The target is a mannose-6-phosphate isomerase sequence from Paenibacillus: MNECLRPVMDWLDEHMGRSLHIRKAEQGDTDEVRLKLEHTDIRDDRSHALDDYTGGPVLILQGEGRVIQPGGTELNLPGNAFLIPVENIMQARIDGQTITVETGRARYDITES

The starting binder is an antibody Fv: VH: EVQLVQSGPELKKPGASVKVSCKASGYTFTDYLMNWVRQAPGQGLEWMGWINTDFGTPTYADDFKGRFVFSLDTSVSTAYLQISSLKAEDTAVYYCERYGAGSNWGQGTLVTVSS VL: DIQVTQSPSSLSASVGDRVTITCITSTDVTFGVNWYQQKPGKVPKLLISGYDRLRPGVPSRFSGSGSGTDFTLTISSLQPEDVATYYCLQKGLYPHTFGQGTKVEIK

In silico complex, binder last:
């Protein structure tokens, strides 16, 4: 069991139905998403409905939302979902209304709007 | 201090329409999904669906696709449930609920459909 | 479609008894089960979210447990004010689905 996953799932349960802002940082690149959290799931295979991800377990944050481009332009969130690979969660830390999830590849800052 | 105040009871004939309101206060209306839940007399709770209060997008359970319409007026922090072509089986209490861990329920609106 | 079956449909117990209500789903929804209490003539109230997270202000005699498809609400020592109908809700998949309810009464 990944000890860091349970705090993430607890935080998401506490913020179920809420508007969230998600910032992903990977190798100097930043992605930004806002969504209203409808439910969460963890999938470990290619059959999950929202993405053909082929790696290990993926945390799915399901909700209608927008991808925020550089310069502030917003596009529809593909598949109404944001995916976090969770096989290699290194750390999860809560600071105020933000949970920071660090994986081997990326850092995710999830903030209650 | 969170409150959801619903419109009063309705007595309708089959074939009529009804619109139930749910006015929210004590929180930022657009930050939370709004559920609709039905309870027929003496029966259990039945999830009808929800509306995304940011985008106004409704999601309906299969049994409620068609005659049931969710809508919003965000300027007055109010969600609406409209039921058209009323049938006797629509007799129930209809609840709005602020969905999630911060769950809060309206007082319910009894809709009675009788000839 | 997800089936959610509660058992028992009703029960009668004495003050101080341990009461157990079960909720079985037709598919794995481990992260998406809530428990609600509806006292006679009142609106429902969320007791437990995330299958085991006790909501603020809910007495500690209430607890939730389970995993996969099997979930349990326990009242460790039944009190007169616990007379109610209890509902589980699966919220892990569309459509959200309530169990049929369990009516709890005092002997």
């Amino acid at each position: 069991m990944n000890e860091c996953l349970r705090p993430v799932m607890d935080w998401l349960d506490e913020h179920m139905g809420r508007s969230l802002h998600i910032r992903k940082a990977e190798q100097g690149d930043t992605d930004e998403v806002r969504l209203k959290l409808e439910h969460t799931d963890i999938r470990d295979d290619r059959s999950h409905a929202l993405d053909d991800y082929t790696g290990g377990p993926v945390l799915i944050l399901q909700g209608e939302g927008r991808v925020i481009q550089p310069g502030g332009t917003e596009l529809n969130l593909p598949g109404n979902a944001f995916l976090i690979p969770v096989e290699n969660i290194m750390q999860a830390r809560i600071d105020g209304q933000t949970i920071t999830v660090e994986t081997g590849r990326a850092r995710y800052d999830i903030t209650e709007s | 201090e969170v409150q959801l105040v619903q419109s009063g009871p309705e007595l309708k004939k089959p074939g009529a329409s009804v619109k139930v309101s749910c006015k929210a206060s004590g929180y930022t209306f657009t930050d939370y999904l709004m559920n609709w839940v039905r309870q027929a007399p003496g029966q259990g709770l039945e999830w009808m669906g929800w509306i995304n209060t940011d985008f106004g997008t409704p999601t309906y359970a299969d049994d409620f696709k068609g005659r049931f319409v969710f809508s919003l007026d965000t300027s007055v922090s109010t969600a609406y449930l409209q039921i058209s072509s009323l049938k006797a089986e629509d007799t129930a209490v209809y609840y709005c609920e602020r969905y999630g861990a911060g769950s809060n329920w309206g007082q319910g609106t009894l809709v009675t459909v009788s000839s | 479609d997800i089936q959610v079956t509660q058992s028992p449909s009703s029960l009668s117990a004495s003050v101080g008894d341990r009461v157990t209500i079960t909720c079985i789903t037709s598919t794995d929804v481990t992260f998406g089960v809530n428990w609600y209490q509806q006292k006679p003539g009142k609106v429902p109230k969320l007791l437990i979210s995330g299958y085991d997270r006790l909501r603020p202000g809910v007495p500690s005699r209430f607890s939730g447990s389970g995993s996969g498809t099997d979930f349990t609400l326990t009242i460790s020592s039944l009190q007169p004010e616990d007379v109610a109908t209890y509902y589980c809700l699966q919220k892990g998949l569309y459509p959200h689905t309530f169990g049929q309810g369990t009516k709890v009464e005092i002997k």

The site spans a helix carrying Arg6 and the acidic Asp10, Asp13 and Glu14, a loop at Met16, and neighbouring stretches, mostly strand, at Gly17 to Ser19, Lys36 to Thr40 and Glu64 to Arg66. The light chain mainly faces the helix, and the heavy chain mainly faces the strands.

Binder residues carry the prefix H: or L:, while target residues have none. Numbering runs sequentially along each chain and follows no antibody scheme. All structures and effects here come from computation, with nothing measured by experiment. Each candidate is built on, and compared with, the best design so far, called the parent.

Evaluate L:p.Phe31Arg: is it predicted to be a better binder, a worse one, or equivalent? L:Phe31, in CDR-L1, rests against Met9.

Result: A better binder in the model, and the new parent. The arginine forms a salt bridge with Asp13 and a hydrogen bond to His39. A long, positive side chain probably suits this acidic surface better than a nonpolar ring does. The heavy chain adjusts too, gaining a salt bridge from H:Asp31 to Arg18 and losing backbone hydrogen bonds to Gly17 and Ser19.

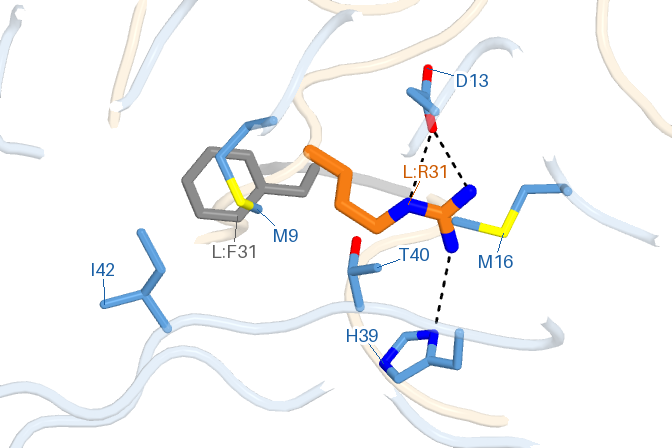
L:p.Phe31Arg near Met9, Asp13 and His39, with the old side chain in gray, the new one in orange and target residues in blue. Here and below, any dashes link polar atoms that lie close in one sampled model; a bond that most other predictions lack is treated as absent in the text.

Is any binding penalty predicted from H:p.Gly100Ser + L:p.Arg31Tyr + L:p.Tyr51Val? H:Gly100 in CDR-H3 grazes Asp13 and Met16, L:Arg31 holds Asp13 and His39, and L:Tyr51 in CDR-L2 leans on Arg6.

Result: Yes, a large predicted penalty, so the parent stays. The new tyrosine lies against Met1 and Arg6, the valine finds no lasting contact, and the serine only brushes Met16. Losing the salt bridge to Asp13 plausibly contributes, but the replacements cannot be judged separately.

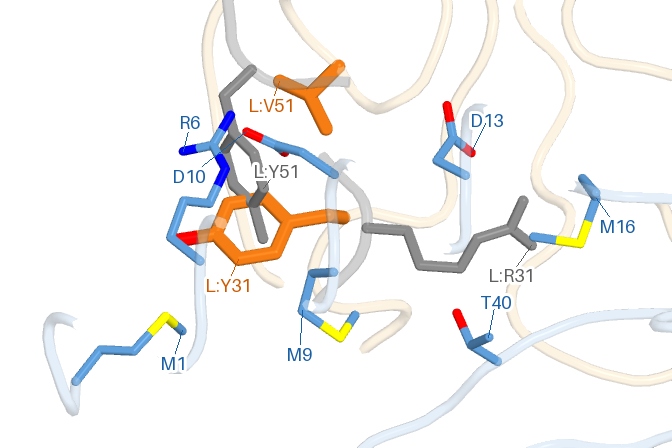
L:p.Arg31Tyr and L:p.Tyr51Val, shown with Met1, Arg6, Met9 and Asp13.

Can L:p.Tyr51Phe + L:p.Arg55Lys + L:p.Lys91Arg be expected to benefit engagement of the target? L:Tyr51 touches Arg6, while L:Arg55 in CDR-L2 and L:Lys91 in CDR-L3 form salt bridges with Glu14 and Asp13, respectively.

Result: No, the set is predicted to be strongly detrimental and is dropped. Both salt bridges survive, though the phenylalanine hardly reaches Arg6 and H:Asp54 loses a salt bridge to Lys36. These changes do not readily explain so large a fall from such conservative replacements.

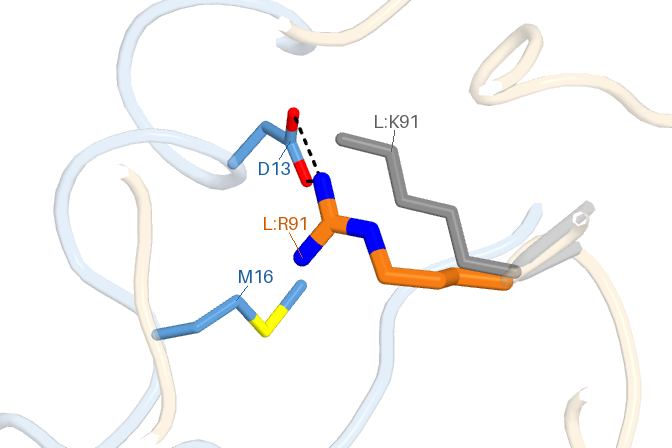
L:p.Lys91Arg beside Asp13 and Met16.

Evaluate L:p.Arg55Pro: better, worse or equivalent in predicted binding? The parent's arginine pairs with Glu14 on the helix.

Result: Worse in the model, and not kept. Proline makes no steady contact, and nearby L:Arg53 no longer presses against Asp13. The missing charge pair is the likely cost, perhaps along with a change in the loop's shape.

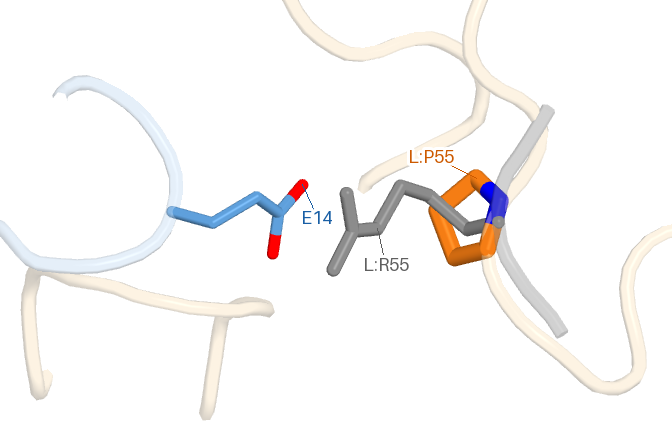
L:p.Arg55Pro with Glu14.

Does L:p.Gly50Pro carry a predicted binding penalty? This CDR-L2 glycine only skims Asp13 in the parent.

Result: Yes, a large one in the model, and the glycine stays. Proline sits more closely against Asp13, but its ring offers a carboxylate no hydrogen bond and restricts a backbone that glycine leaves free. Either could explain the loss, and heavy-chain contacts rearrange as well.

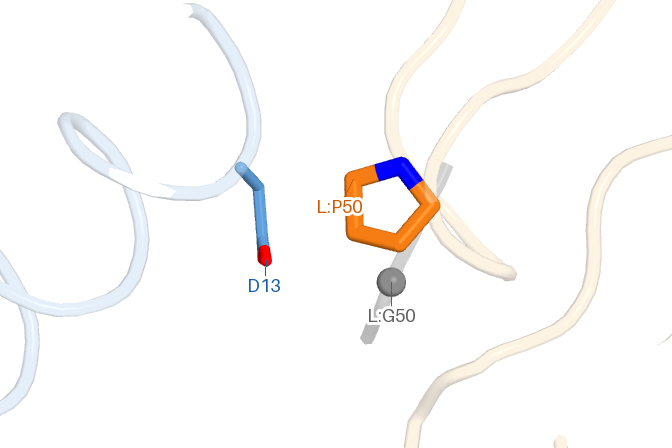
L:p.Gly50Pro next to Asp13.

Should L:p.Tyr51Ala be regarded as beneficial for modelled engagement? The tyrosine ring lies against Arg6.

Result: No, it is predicted to be detrimental, and the parent stands. Alanine has no stable contact with the target, and H:Asp31 loses its salt bridge to Arg18. The full tyrosine side chain seems useful here, whether by touching Arg6 or by supporting its own loop.

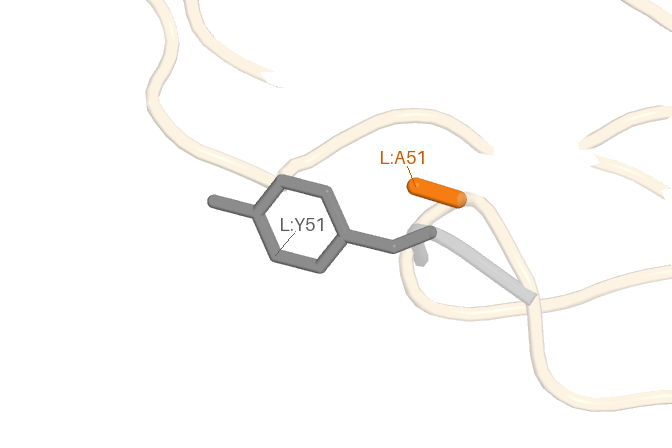
L:p.Tyr51Ala, with the old binder laid onto the new pose and no target residue close enough to be drawn.

Evaluate H:p.Leu33Phe + H:p.Ala101Ser + L:p.Arg53Phe: is the prediction better, worse or equivalent? H:Leu33 in CDR-H1 nestles against Gly17 and Glu38, and H:Ala101 in CDR-H3 meets Glu14. L:Arg53 in CDR-L2 forms salt bridges with Asp10, Asp13 and Glu14.

Result: A far worse predicted binder, which is discarded. The model cannot place it reliably on the target, so there are no new contacts to read. Removing the charge that faces the acidic cluster is a reasonable suspect, as is crowding from the larger residue at H:33.

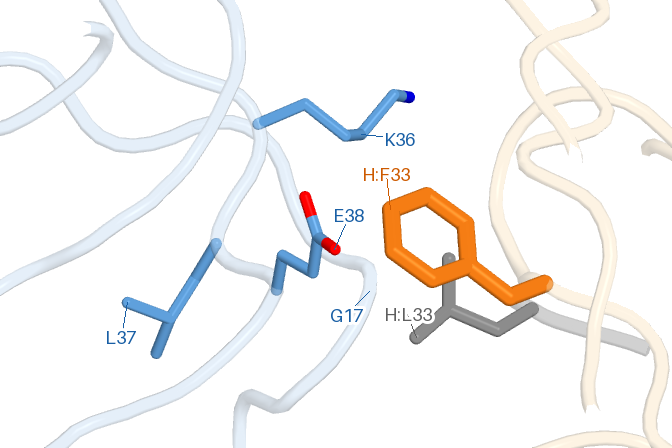
H:p.Leu33Phe with Gly17, Lys36, Leu37 and Glu38.

Is a binding penalty expected from H:p.Asp31Leu + L:p.Arg53Met + L:p.Arg55Lys? H:Asp31 in CDR-H1 pairs with Arg18, L:Arg53 with the helix's acidic cluster, and L:Arg55 with Glu14.

Result: Yes, a large predicted penalty, and nothing carries forward. Again, no trustworthy binding arrangement emerges. Leucine and methionine cannot form the salt bridges of the residues they replace, which may weaken the hold on strand and helix together.

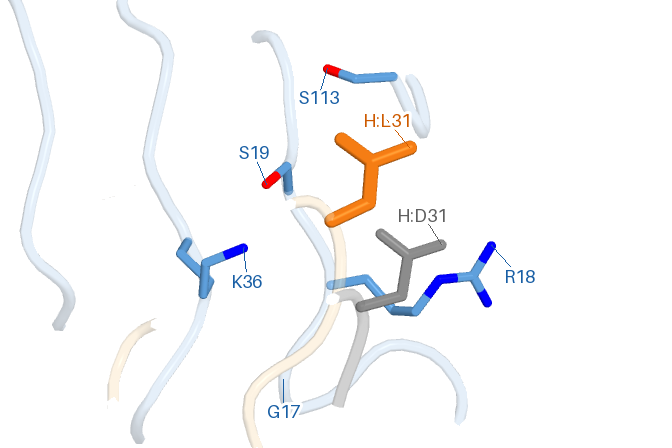
H:p.Asp31Leu with Gly17, Arg18, Ser19 and Lys36.

Can H:p.Thr57Asp + L:p.Arg31Phe + L:p.Arg55Lys be counted as a predicted benefit? H:Thr57 in CDR-H2 hydrogen-bonds to Glu64, L:Arg31 engages Asp13 and His39, and L:Arg55 pairs with Glu14.

Result: No, the combination is detrimental in the model and is set aside. The lysine keeps the bridge to Glu14, and the phenylalanine settles against Met9, Thr40, Asp41 and Leu59. The aspartate puts a negative charge beside Glu64. That repulsion and the reversal of the earlier gain at L:31 probably both count.

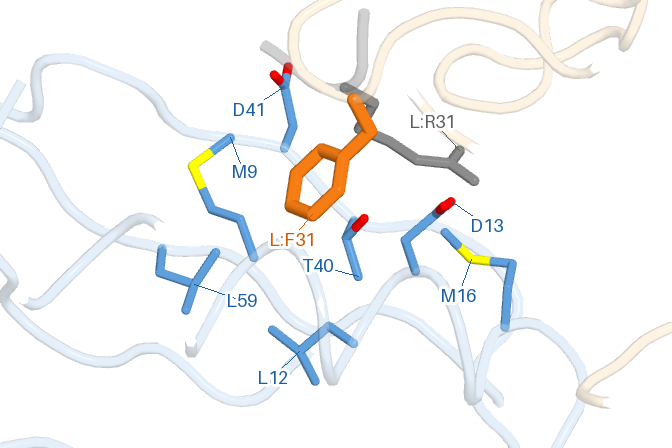
L:p.Arg31Phe among Met9, Asp13, Thr40, Asp41 and Leu59.

Evaluate H:p.Tyr99Ala + L:p.Gly50Tyr + L:p.Tyr51Gln: a better, worse or equivalent binder by prediction? H:Tyr99 in CDR-H3 covers Met16, L:Gly50 grazes Asp13, and L:Tyr51 meets Arg6.

Result: Worse in the model, so the parent remains. The tyrosine at L:50 rests on Asp13 and hydrogen-bonds to its backbone. However, the alanine only brushes Met16 and Gly17, and the glutamine has no lasting partner. The lost aromatic contacts may outweigh the new one.

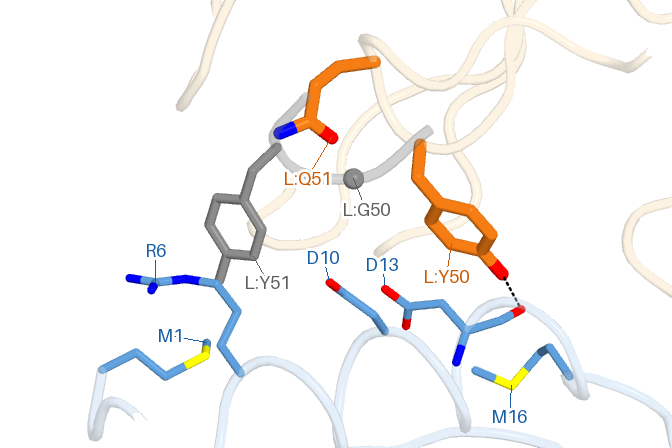
L:p.Gly50Tyr and L:p.Tyr51Gln, shown with Arg6, Asp10, Asp13 and Met16.

Any predicted binding penalty from L:p.Arg31Gln? The arginine's partners in this parent are Asp13 and His39.

Result: Yes, the model gives a penalty, and the arginine is retained. Glutamine lies against Thr40 and hydrogen-bonds to its backbone, while H:Asp54 loses its bridge to Lys36. In this pose, a neutral hydrogen bond at L:31 appears to be worth less than a charge pair with Asp13.

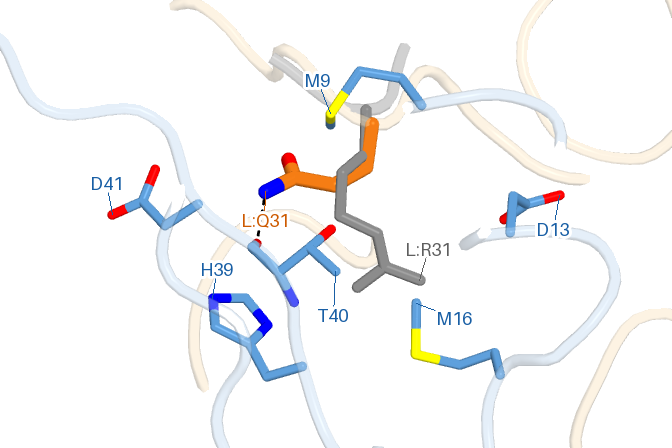
L:p.Arg31Gln near Asp13, His39 and Thr40.

Is H:p.Asp54Glu + L:p.Thr30Arg + L:p.Arg53Glu predicted to help engagement? H:Asp54 in CDR-H2 forms a salt bridge with Lys36, L:Thr30 in CDR-L1 hydrogen-bonds to Asp41, and L:Arg53 faces Asp10, Asp13 and Glu14.

Result: No, it is predicted to be strongly detrimental and goes no further. The model finds no dependable placement. A glutamate facing the acidic cluster would be expected to repel it, though the other replacements may share the blame.

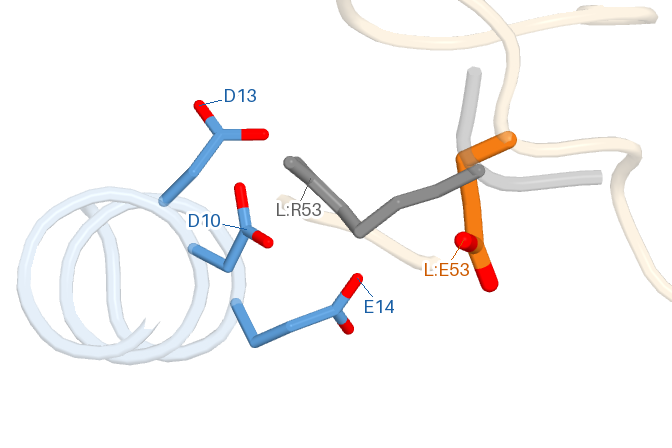
L:p.Arg53Glu with Asp10, Asp13 and Glu14.

Evaluate H:p.Asn52Asp + L:p.Gly32Lys + L:p.Lys91Tyr: is predicted binding better, worse or equivalent? H:Asn52 in CDR-H2 hydrogen-bonds to Glu38, L:Gly32 in CDR-L1 has no steady contact, and L:Lys91 pairs with Asp13.

Result: Better in the model, and this candidate becomes the parent. The pose shifts. The aspartate forms a salt bridge with Lys36, despite sitting near Glu38 and Glu64. The lysine reaches along His39 and hydrogen-bonds to Thr40, including its backbone, while the tyrosine rests on Asp13 and hydrogen-bonds to it. H:Asp31 gives up Arg18, but the backbone bonds to Gly17 and Ser19 return. A broader hold on the strands may explain the gain, though no single replacement can be credited.

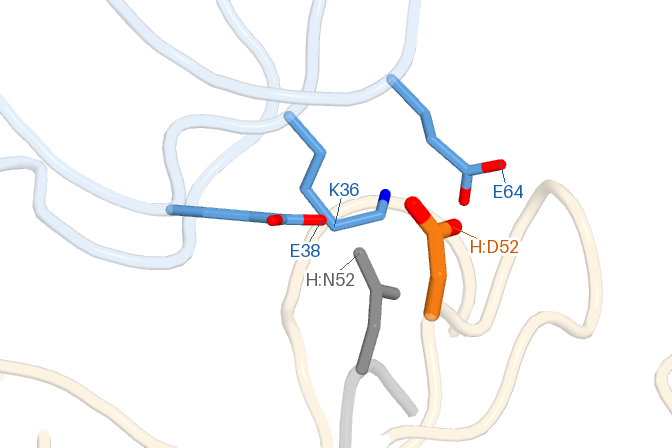
H:p.Asn52Asp with Lys36, Glu38 and Glu64.

On this parent, is there a predicted penalty from L:p.Arg31Gln? L:Arg31 now sits close to the like-charged Arg6 and no longer pairs with Asp13.

Result: None is predicted, and no bonus either, so the parent is unchanged. Glutamine makes no steady contact. The same replacement was costly earlier, but the arginine now has no salt bridge to lose, which suggests its value depends on the pose.

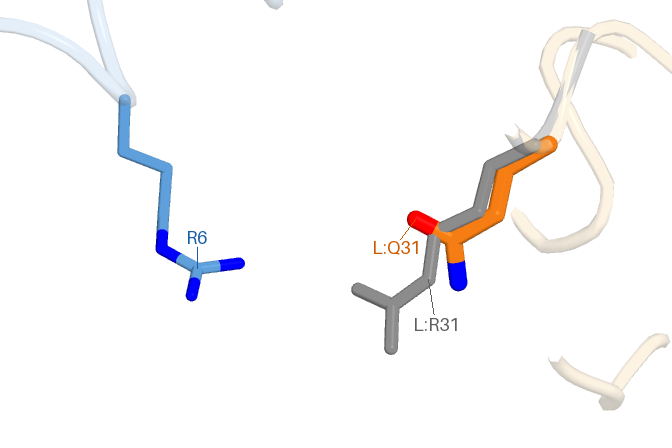
L:p.Arg31Gln with Arg6.

Can H:p.Thr30Val + H:p.Asp52Gly + H:p.Gly100Lys be regarded as beneficial in the model? H:Thr30 in CDR-H1 hydrogen-bonds to Lys36 through its own backbone, H:Asp52 forms a salt bridge with Lys36, and H:Gly100 skims Met16.

Result: No, it is predicted to be detrimental and is not adopted. Valine preserves the backbone bond, and the lysine adds a salt bridge to Asp13 and backbone bonding with Met16. The glycine at H:52 scarcely reaches Lys36, although H:Asp54 takes up a bridge to it. Losing the close fit at H:52 may matter, but the contacts alone do not explain the decline.

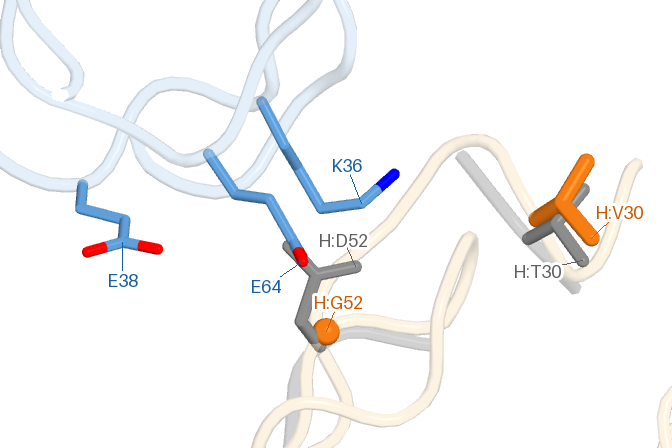
H:p.Asp52Gly and H:p.Thr30Val, shown with Lys36, Glu38 and Glu64.

The best design overall carries H:p.Asn52Asp + L:p.Phe31Arg + L:p.Gly32Lys + L:p.Lys91Tyr. It is predicted to bind far better than the starting Fv, and its interface is modelled with confidence.

Its sequence is: VH: EVQLVQSGPELKKPGASVKVSCKASGYTFTDYLMNWVRQAPGQGLEWMGWIDTDFGTPTYADDFKGRFVFSLDTSVSTAYLQISSLKAEDTAVYYCERYGAGSNWGQGTLVTVSS VL: DIQVTQSPSSLSASVGDRVTITCITSTDVTRKVNWYQQKPGKVPKLLISGYDRLRPGVPSRFSGSGSGTDFTLTISSLQPEDVATYYCLQYGLYPHTFGQGTKVEIK

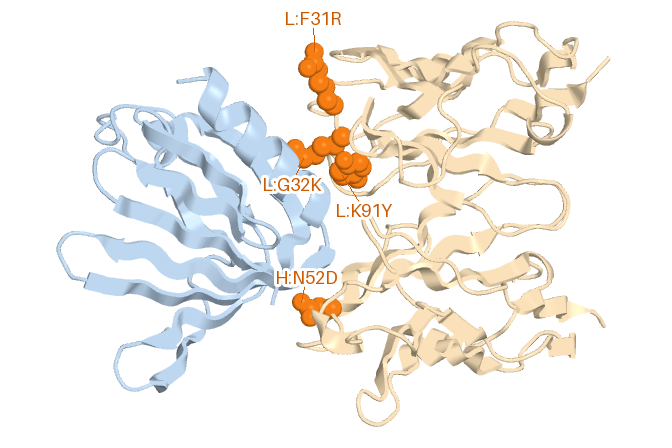
The whole final complex, with the target in pale blue, the binder in pale orange and side chains that differ from the start as orange spheres.

For this target, the predictions favor positive charge against the acidic helix, with arginine at L:53 facing Asp13 and Glu14 and arginine at L:55 facing Glu14. Every candidate replacing L:Arg53 loses a reliable pose, although each carries other replacements too. Arginine at L:31 helps when it can reach Asp13. The predictions also favor, as a set, an acid at H:52 for Lys36, a long hydrogen-bond donor at L:32 for Thr40, and a tyrosine at L:91 for Asp13.

The heavy chain carries the rest of the modelled interface. H:Thr30, H:Asp31 and H:Leu33 make backbone hydrogen bonds to the strands, and H:Thr57 offers Glu64 a neutral polar partner. Aromatic side chains supply broad contact: H:Tyr32 on Arg18, H:Trp50 on Glu38, H:Phe55 on Glu64 to Arg66, and H:Tyr99 on Met16.

The predictions argue against proline at L:50 or L:55 and against trimming L:Tyr51. Less certainly, they disfavor an uncharged or acidic residue at L:53 and an acid at H:57. A new contact alone is no assurance of better predicted binding, since its worth depends on what it displaces and on the pose the whole Fv adopts.